Client: Which surface of the target does this antibody Fv cover? The target is a bacterial thioesterase domain-containing protein.

Target: MSNDIMNYLDKDRFAAFVGIKLVEVKPGYAIARLEITDDHLNAVNIVQGGVIFTLADFAFAAASNSHGQVSLGINANISYFQPPQGKIITAIAKEVFINKKIASYNVEIFDEDEKIIARFTGMVYRKKDELPID

Starting design: VH: QVQLVQSGAEVKKPGASVKVSCKASGYQYTYIDIHWVRQAPGQGLEWMGYINLHFGETKYNEKFKGKATMTSDTSASTAYMELSSLRSDDTAVYYCARFKFSFFSMAYWGQGTTVTVSS VL: DIVMTQSPSTLSASVGDRVTITCKASQSIKDNLAWYQQKPGKAPKLLISDASRLQSGVPSRFSGSGSGTEFTLTISSLQPDDFATYFCQQLFSGPYTFGQGTKLEIK

Predicted structure:
Amino acid sequence: MSNDIMNYLDKDRFAAFVGIKLVEVKPGYAIARLEITDDHLNAVNIVQGGVIFTLADFAFAAASNSHGQVSLGINANISYFQPPQGKIITAIAKEVFINKKIASYNVEIFDEDEKIIARFTGMVYRKKDELPID
Amino acid sequence: QVQLVQSGAEVKKPGASVKVSCKASGYQYTYIDIHWVRQAPGQGLEWMGYINLHFGETKYNEKFKGKATMTSDTSASTAYMELSSLRSDDTAVYYCARFKFSFFSMAYWGQGTTVTVSS
Amino acid sequence: DIVMTQSPSTLSASVGDRVTITCKASQSIKDNLAWYQQKPGKAPKLLISDASRLQSGVPSRFSGSGSGTEFTLTISSLQPDDFATYFCQQLFSGPYTFGQGTKLEIK
């Protein structure tokens, strides 16, 4: 399950373009990581908020699809607390609620010193279709 | 700041058991793996295994299967390791440790728990 | 299990010396190697992750290099505080084995 779903989720071309790596996937849980480069910075040399959102959204997608059903994001919200220190940011997604049709997730984003820099909340609609994994 | 605080030193007789605790303090550490590492007197470091505080998932070094039992109390952010049927060669310092989120490396270590087994 | 072999087992050196400790893995571990320093009675302290990434607060005289099966920890100019035992650890595949250690002693 986890290796097959990790291989499937690593085919996300936009996440790959940004440089996001999927670290771990378990039922209702995921860790994703990004090494910050100059291409991720805004005009004042701070990590662009959209980059942090993309990292969180990727972890959210991994956690929500971890049960094998196609799950589509229908709501996402992020609050930014502070800029990261260091070069590595990590998103940790965990499931809050799940039933047949919907599921909800919290994603916390941390810098290299494990200080929380943002929080993301998302909800998915769960389809009957299964993910195309072997 | 993340801290791992271990229970105090133990002196035991052969055949007894001991339970060492490792409390993780910090604001979100229930989803972390707590690793256990042993160091016999004058010896190197041996990786014993880990337990995930939230999922309870364990991985043991085969050498310690049957000797060590890892458990956790998620609400207390505490990992436990019980050593059974103690022998004198179980005398060691036992450390708990965990990775940083950003690196697969044991960045945070407990202070160690000395277990002495003597007749 | 991946066997980690450190050399030398004991190293005598003087303050100011350049010191090199090596660690060899029994199979490729890519860059999944950490270096630790341990002083008597203390827990190990992480120096380097991912073979070459120096940890915050570790003096710049420490450096790590290598990938695959051979790795090196270098101290460019030895200081009195550096006399300790050094361990490598592979983090590629469980069990996450340590090298046997290198004791760095004052000459």
């Amino acid at each position: 399950m986890s290796n097959d779903i990790m291989n499937y989720l690593d085919k996300d071309r936009f996440a790959a373009f940004v440089g996001i790596k999927l670290v771990e996937v378990k039922p209702g849980y995921a860790i994703a990581r990004l090494e910050i480069t100059d291409d991720h910075l805004n005009a004042v040399n701070i990590v662009q908020g959209g980059v942090i959102f993309t990292l969180a959204d990727f972890a959210f997608a991994a956690a929500s699809n971890s049960h094998g059903q196609v799950s589509l994001g229908i709501n996402a919200n992020i609050s930014y607390f502070q800029p990261p220190q260091g070069k590595i940011i990590t998103a940790i997604a965990k499931e809050v609620f799940i039933n047949k049709k919907i599921a909800s997730y919290n994603v916390e984003i941390f810098d290299e010193d494990e200080k929380i820099i943002a929080r993301f909340t998302g909800m998915v609609y769960r389809k009957k279709d299964e993910l195309p994994i072997d | 700041q993340v801290q791992l605080v271990q229970s105090g030193a133990e002196v035991k007789k052969p055949g007894a058991s001991v339970k060492v605790s490792c409390k993780a303090s910090g604001y979100q550490y229930t989803y972390i793996d707590i690793h256990w590492v042993r160091q016999a007197p004058g010896q190197g470091l041996e990786w014993m295994g880990y337990i995930n505080l939230h999922f309870g998932e364990t991985k043991y070094n085969e050498k310690f299967k049957g000797k060590a039992t890892m458990t956790s109390d998620t609400s207390a952010s505490t990992a436990y390791m019980e050593l059974s049927s103690l022998r004198s060669d179980d005398t060691a310092v036992y450390y708990c440790a965990r990775f940083k989120f950003s690196f697969f490396s044991m960045a945070y270590w407990g202070q160690g728990t000395t277990v002495t087994v003597s007749s | 299990d991946i066997v980690m072999t450190q050399s030398p087992s004991t190293l005598s050196a003087s303050v100011g010396d350049r010191v090199t400790i090596t660690c060899k893995a029994s199979q490729s571990i890519k860059d999944n190697l950490a270096w630790y320093q341990q002083k008597p009675g203390k827990a190990p302290k992480l120096l380097i992750s991912d073979a070459s990434r120096l940890q915050s607060g570790v003096p710049s005289r420490f450096s790590g290099s290598g990938s695959g099966t051979e790795f090196t920890l270098t101290i460019s100019s030895l200081q009195p505080d550096d006399f300790a035992t050094y361990f490598c650890q592979q983090l590629f595949s469980g069990p996450y084995t340590f090298g046997q250690g290198t004791k760095l002693e004052i000459k």

Consultant: It covers mainly β-strands and an adjoining loop, where hydrophobic and charged side chains mingle. All structures and binding effects here are predicted by computation, and none is measured. Numbering runs sequentially along each chain. Binder residues carry VH or VL, and the rest are the target's.

Client: VH Phe101, in CDR-H3, lies against Thr90, Ile92, Phe110 and Glu114, with backbone hydrogen bonds to Arg33 and Glu114. What does VH Phe101Leu do?

Consultant: It is predicted to diminish binding. No reliable pose emerges, so I can only infer that leucine covers this patch less well than a flat ring.

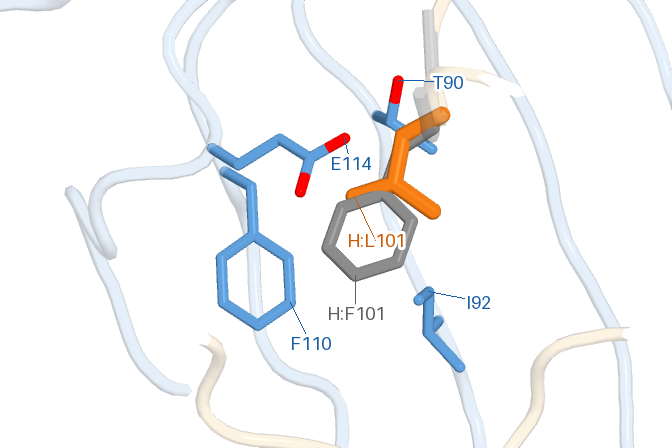
VH Phe101Leu, with the old side chain gray, the new one orange, and target Thr90, Ile92, Phe110 and Glu114 blue. Throughout, dashed lines are the polar contacts of just the one model drawn; the text goes by what most predictions agree on, which may be fewer bonds.

Client: And VH Phe101Tyr, starting from those same contacts?

Consultant: The predicted effect is strongly positive, making this the best design so far. Tyrosine rests on Ile31 and Ile92. VH Gln28 gains contacts with Lys115 and Ile116, and VH Tyr29 with Phe110, while VH Phe55 leaves Lys26. The hydroxyl may favor a ring position that lets CDR-H1 settle closer.

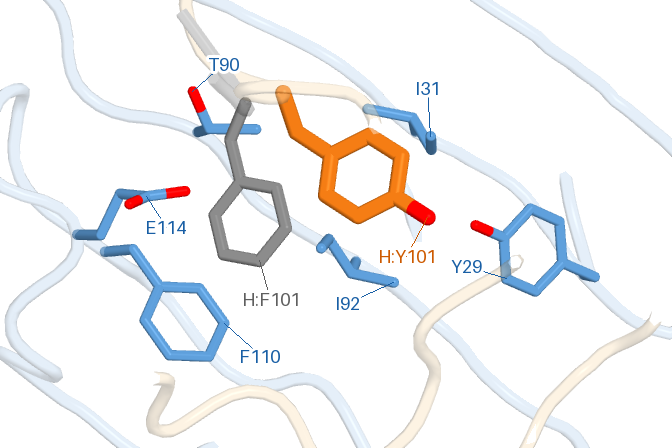
VH Phe101Tyr amid target Tyr29, Ile31, Thr90, Ile92, Phe110 and Glu114.

Client: VH Tyr31, in CDR-H1, touches the target's Tyr29 and Lys94. How does VH Tyr31Asn fare?

Consultant: It is predicted to diminish binding sharply. Asparagine keeps only Lys94, and new contacts elsewhere do not compensate. A small amide probably covers less of the lysine's hydrocarbon stem than a ring does.

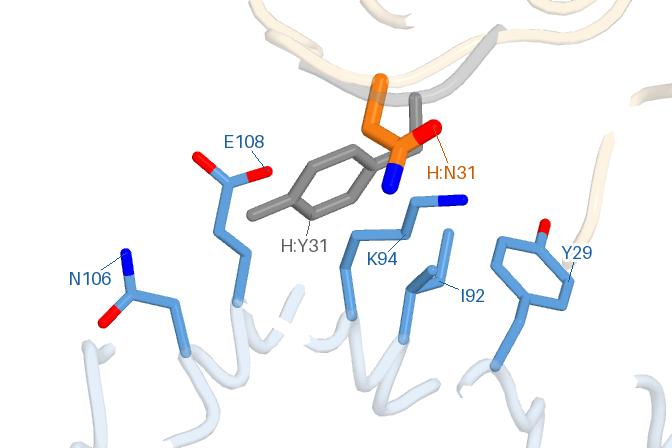
VH Tyr31Asn near target Tyr29, Ile92, Lys94, Asn106 and Glu108.

Client: What about VH Phe104Ser, where the CDR-H3 ring sits against Val23, Glu24 and Ile31?

Consultant: The predicted effect is strongly negative. Serine only grazes Arg33, the pose shifts, and several CDR-H1 contacts disappear. The ring's nonpolar bulk likely helps hold the binder in position.

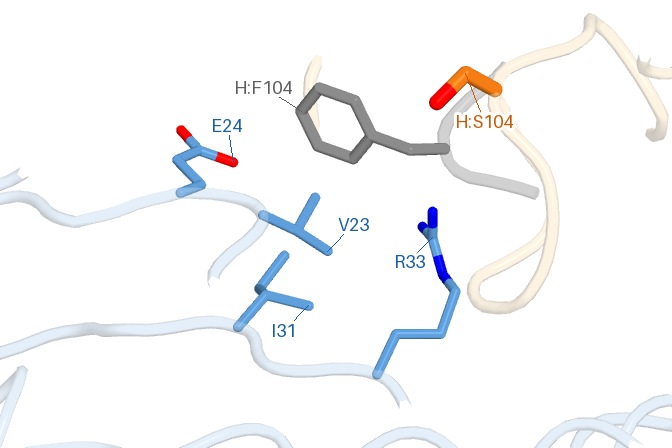
VH Phe104Ser with target Val23, Glu24, Ile31 and Arg33.

Client: In CDR-H1, VH Tyr29 contacts Ile92, Phe110 and Glu114, hydrogen bonding to that glutamate. What happens with VH Tyr29Trp?

Consultant: This variant is predicted to diminish binding. Tryptophan still touches Phe110 and Glu114 but loses Ile92 and the hydrogen bond, and VH Gln28 leaves Lys115. The larger ring seems to fit the patch less well.

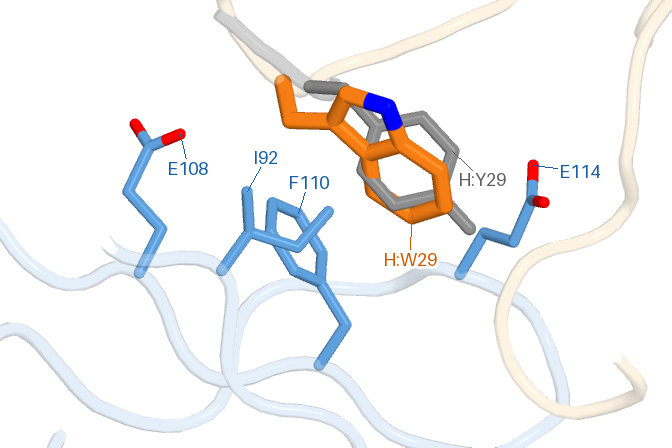
VH Tyr29Trp beside target Ile92, Glu108, Phe110 and Glu114.

Client: Next door, VH Gln28 touches Lys115 and hydrogen bonds to the Ile116 backbone. What does VH Gln28Gly do?

Consultant: It is predicted to boost binding, and joins VH Phe101Tyr in the best design so far. The glycine backbone hydrogen bonds to Glu114, and VH Ser102 reaches Glu112. Some contacts go, including the hydrogen bond from VH Tyr29 to Glu114. Glycine's flexibility may let the main chain approach the target's loop.

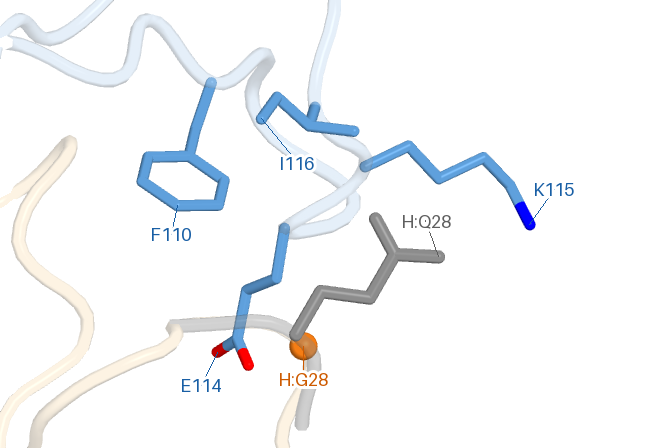
VH Gln28Gly with target Phe110, Glu114, Lys115 and Ile116.

Client: VH Glu57, in CDR-H2, forms a salt bridge with Lys26. How about VH Glu57Gln?

Consultant: The predicted effect is about neutral, so glutamate stays. Glutamine lies along Lys26 and hydrogen bonds to it, while VH Phe55 meets the target's Tyr29. These contacts may offset the lost charge pair.

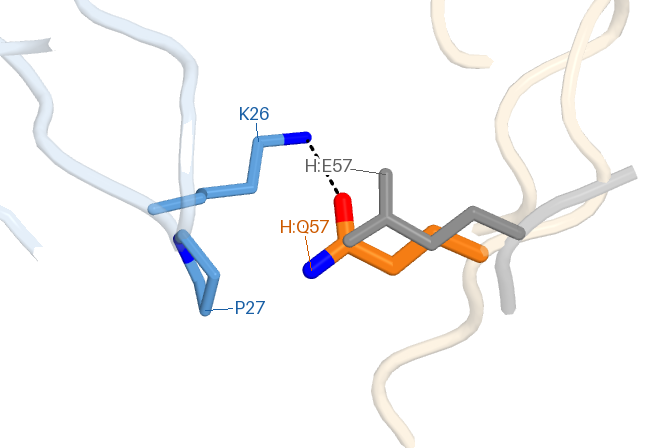
VH Glu57Gln near target Lys26 and Pro27.

Client: In CDR-L2, VL Arg53 makes a salt bridge with Glu35 and touches Ile88. What follows from VL Arg53Phe?

Consultant: The predicted effect is negative. The ring rests against Glu35, with neither the salt bridge nor the Ile88 contact. A nonpolar ring is presumably a poorer partner for a carboxylate than a positive charge.

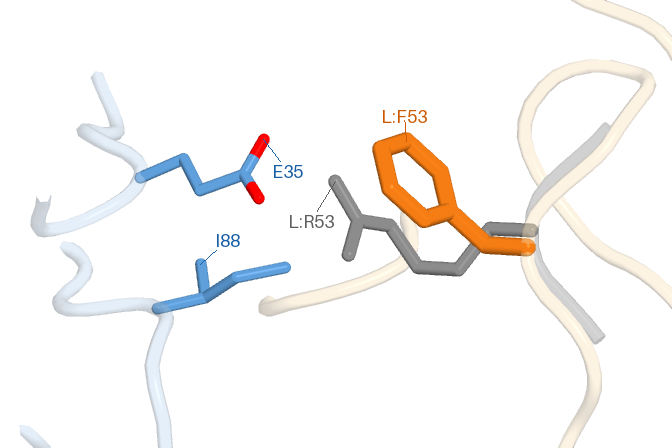
VL Arg53Phe beside target Glu35 and Ile88.

Client: VH Lys100, in CDR-H3, hydrogen bonds to the Glu112 backbone. And VH Lys100Asn?

Consultant: Predicted binding is essentially unchanged, and lysine remains. Asparagine bonds to the same backbone, which suggests that the positive charge is dispensable here.

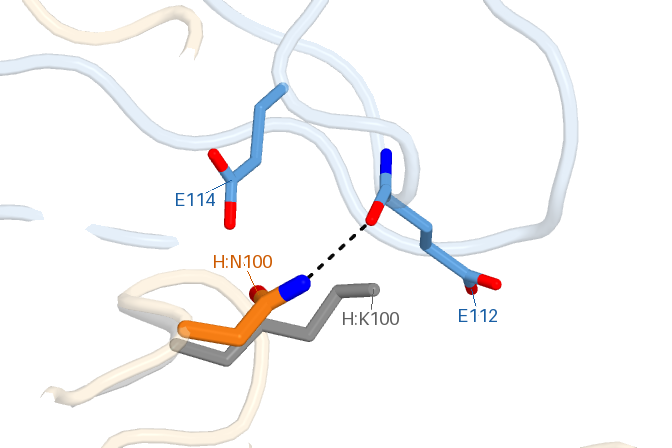
VH Lys100Asn with target Glu112 and Glu114.

Client: VH Tyr108, at the end of CDR-H3, just brushes Glu114. What does VH Tyr108Ala do?

Consultant: It is predicted to diminish binding greatly. Alanine has no lasting target contact. Other contacts rearrange, with VH Thr30 losing its hydrogen bond to Glu108 and VH Phe104 leaving Glu24. Tyrosine's faint contact does not explain so large an effect; it may support the loop's shape.

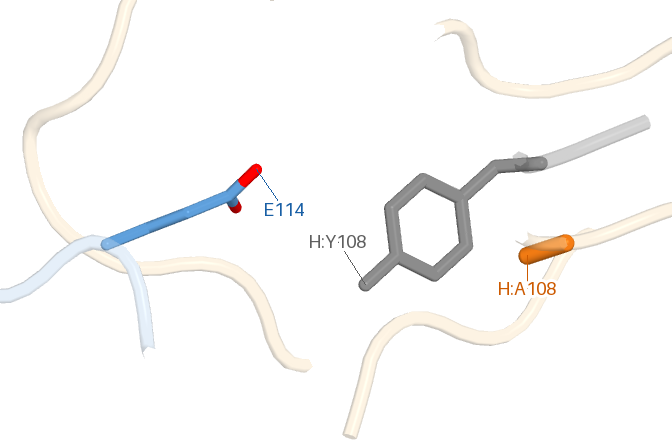
VH Tyr108Ala near target Glu114.

Client: And VH Tyr108His, replacing that same tyrosine beside Glu114?

Consultant: Again the predicted effect is strongly negative. Histidine makes no stable contact, the VH Thr30 bond to Glu108 goes, and VH Tyr101 leaves Ile92. A smaller, more polar ring apparently cannot supply the same support.

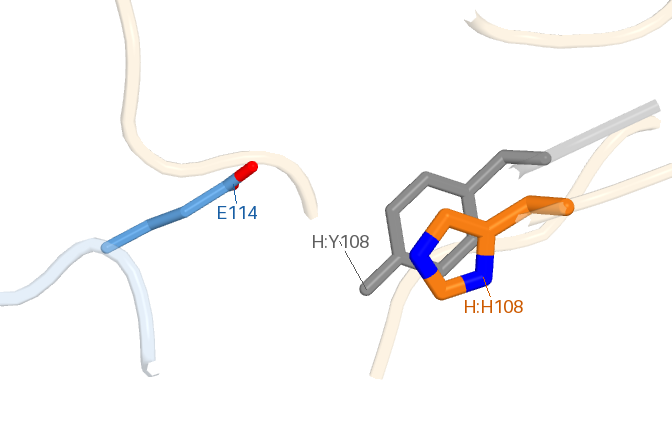
VH Tyr108His near target Glu114.

Client: VH Tyr31 now touches only Lys94. How does VH Tyr31Phe compare?

Consultant: The substitution is predicted to be roughly neutral and is not kept. Phenylalanine also rests on Lys94. Together with the asparagine variant, this suggests that the ring matters more than the hydroxyl.

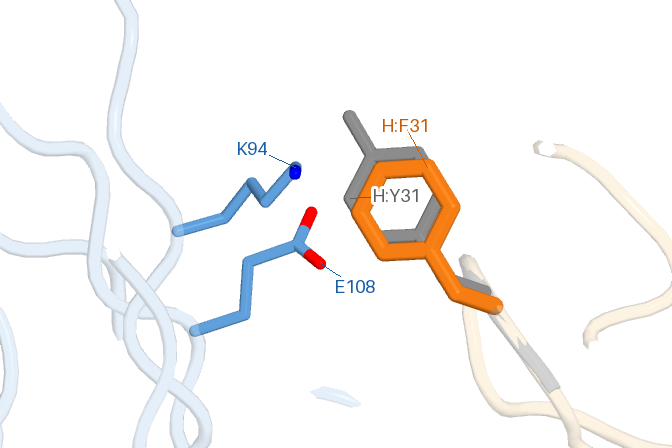
VH Tyr31Phe with target Lys94 and Glu108.

Client: VL Phe92, in CDR-L3, has a glancing contact with Met1. What about VL Phe92Tyr?

Consultant: Little change in binding is predicted, so phenylalanine stays. Tyrosine finds no consistent partner, and the position seems peripheral.

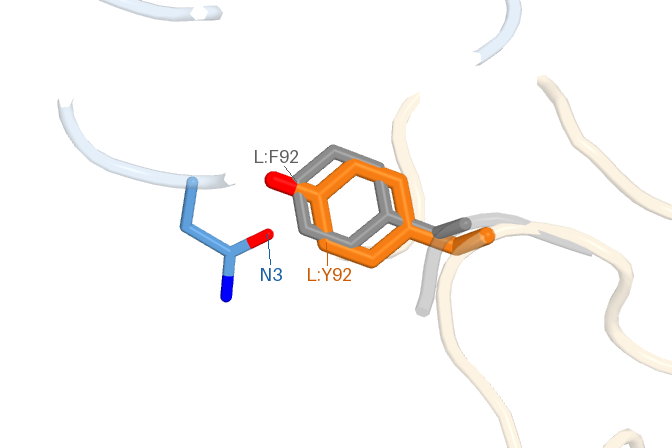
VL Phe92Tyr near target Asn3.

Client: VH Asp33, in CDR-H1, forms a salt bridge with Lys26 but sits near the like charge of Glu24. What comes of VH Asp33Gly?

Consultant: A large negative effect is predicted, with no trustworthy pose to inspect. The salt bridge may outweigh the repulsion, or glycine may loosen the loop.

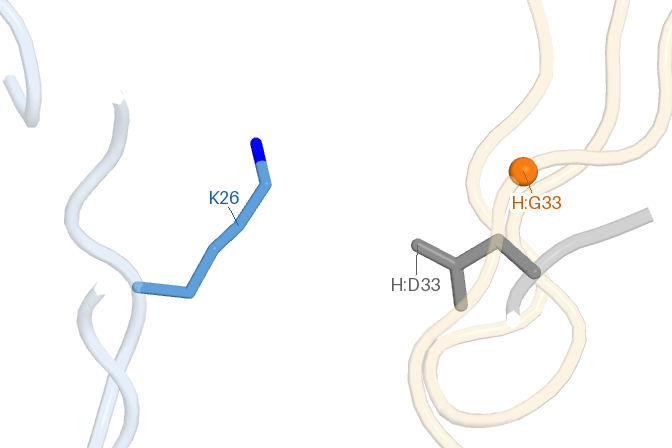
VH Asp33Gly beside target Lys26.

Client: VH Tyr29 still lies across Ile92, Phe110 and Glu114. What does VH Tyr29Ser do?

Consultant: It is predicted to diminish binding steeply. Serine hydrogen bonds to Glu108 and keeps Phe110 but loses the other two. VH Gly28 also loses its bond to Glu114, and VH Tyr101 leaves Ile31. With tryptophan disfavored too, tyrosine appears to match this patch in size and shape.

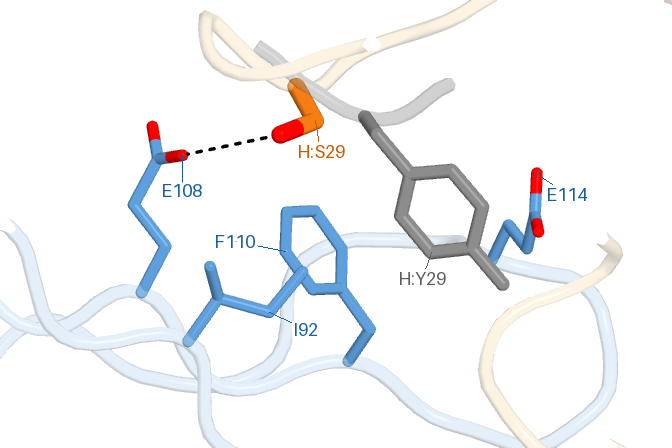
VH Tyr29Ser amid target Ile92, Glu108, Phe110 and Glu114.

Client: VH Phe104 now contacts Val23 and Glu24. How about VH Phe104Thr?

Consultant: The predicted effect is strongly negative, and the pose is uncertain. Like serine, threonine is probably too short and polar to stand in for the ring.

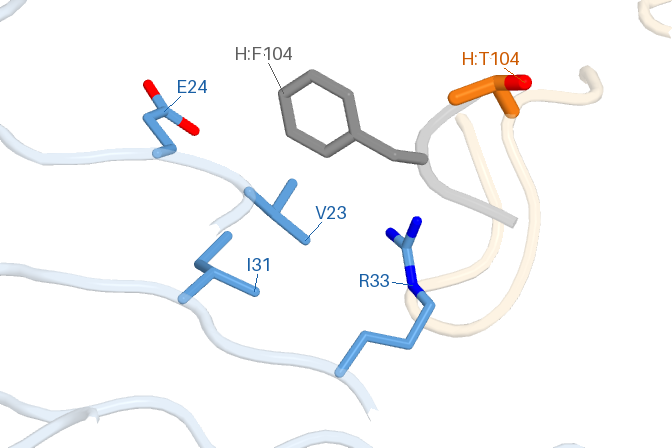
VH Phe104Thr with target Val23, Glu24, Ile31 and Arg33.

Client: And VH Gly28Val, where the glycine backbone bonds to Glu114?

Consultant: That substitution is predicted to diminish binding greatly. Valine holds no steady contact, and VH Phe55 leaves Lys94. Its β-branched side chain may prevent the backbone shape that glycine allows.

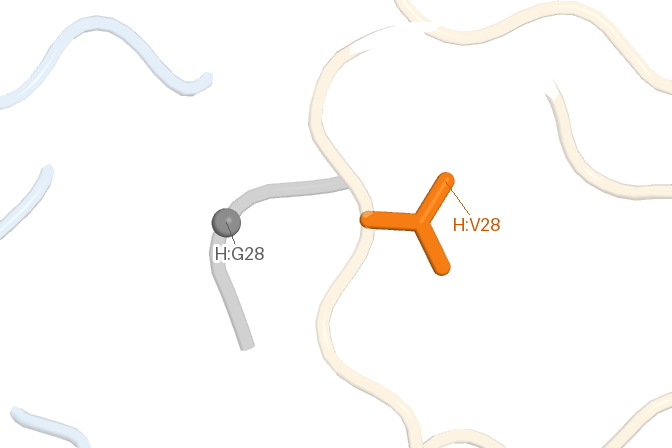
VH Gly28Val, with the old binder laid onto the new pose and no target residue close enough to draw.

Client: Which design comes out best overall?

Consultant: The one carrying VH Phe101Tyr and VH Gln28Gly. Together they are predicted to boost binding greatly over the start, with a confidently modelled interface.

Final design: VH: QVQLVQSGAEVKKPGASVKVSCKASGYGYTYIDIHWVRQAPGQGLEWMGYINLHFGETKYNEKFKGKATMTSDTSASTAYMELSSLRSDDTAVYYCARFKYSFFSMAYWGQGTTVTVSS VL: DIVMTQSPSTLSASVGDRVTITCKASQSIKDNLAWYQQKPGKAPKLLISDASRLQSGVPSRFSGSGSGTEFTLTISSLQPDDFATYFCQQLFSGPYTFGQGTKLEIK

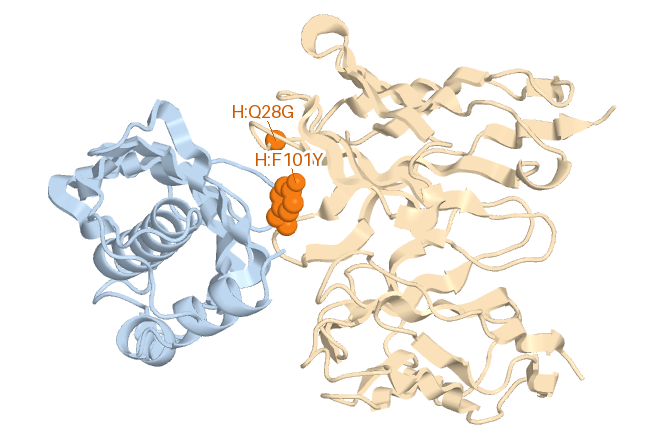
The whole final complex, with the target pale blue, the binder pale orange, and side chains that differ from the start as orange spheres.

Client: So what does this target want from a binder?

Consultant: The predictions favor aromatic rings spread across its strands: VH Tyr101 on Ile31 and Ile92, VH Tyr29 on Ile92 and Phe110, VH Phe104 on Val23 and Glu24, and tyrosine or phenylalanine at VH 31 against Lys94. They favor glycine at VH 28, whose backbone reaches Glu114, and tyrosine at VH 108 despite its slight contact.

Around the rings, they prefer complementary charges, with VH Asp33 facing Lys26 and VL Arg53 facing Glu35. Neutral amides that keep a hydrogen bond are tolerated at VH 57 and VH 100. The predictions argue against shrinking those rings, enlarging VH Tyr29 to tryptophan, putting valine at VH 28, or giving up the salt bridges of VH Asp33 and VL Arg53.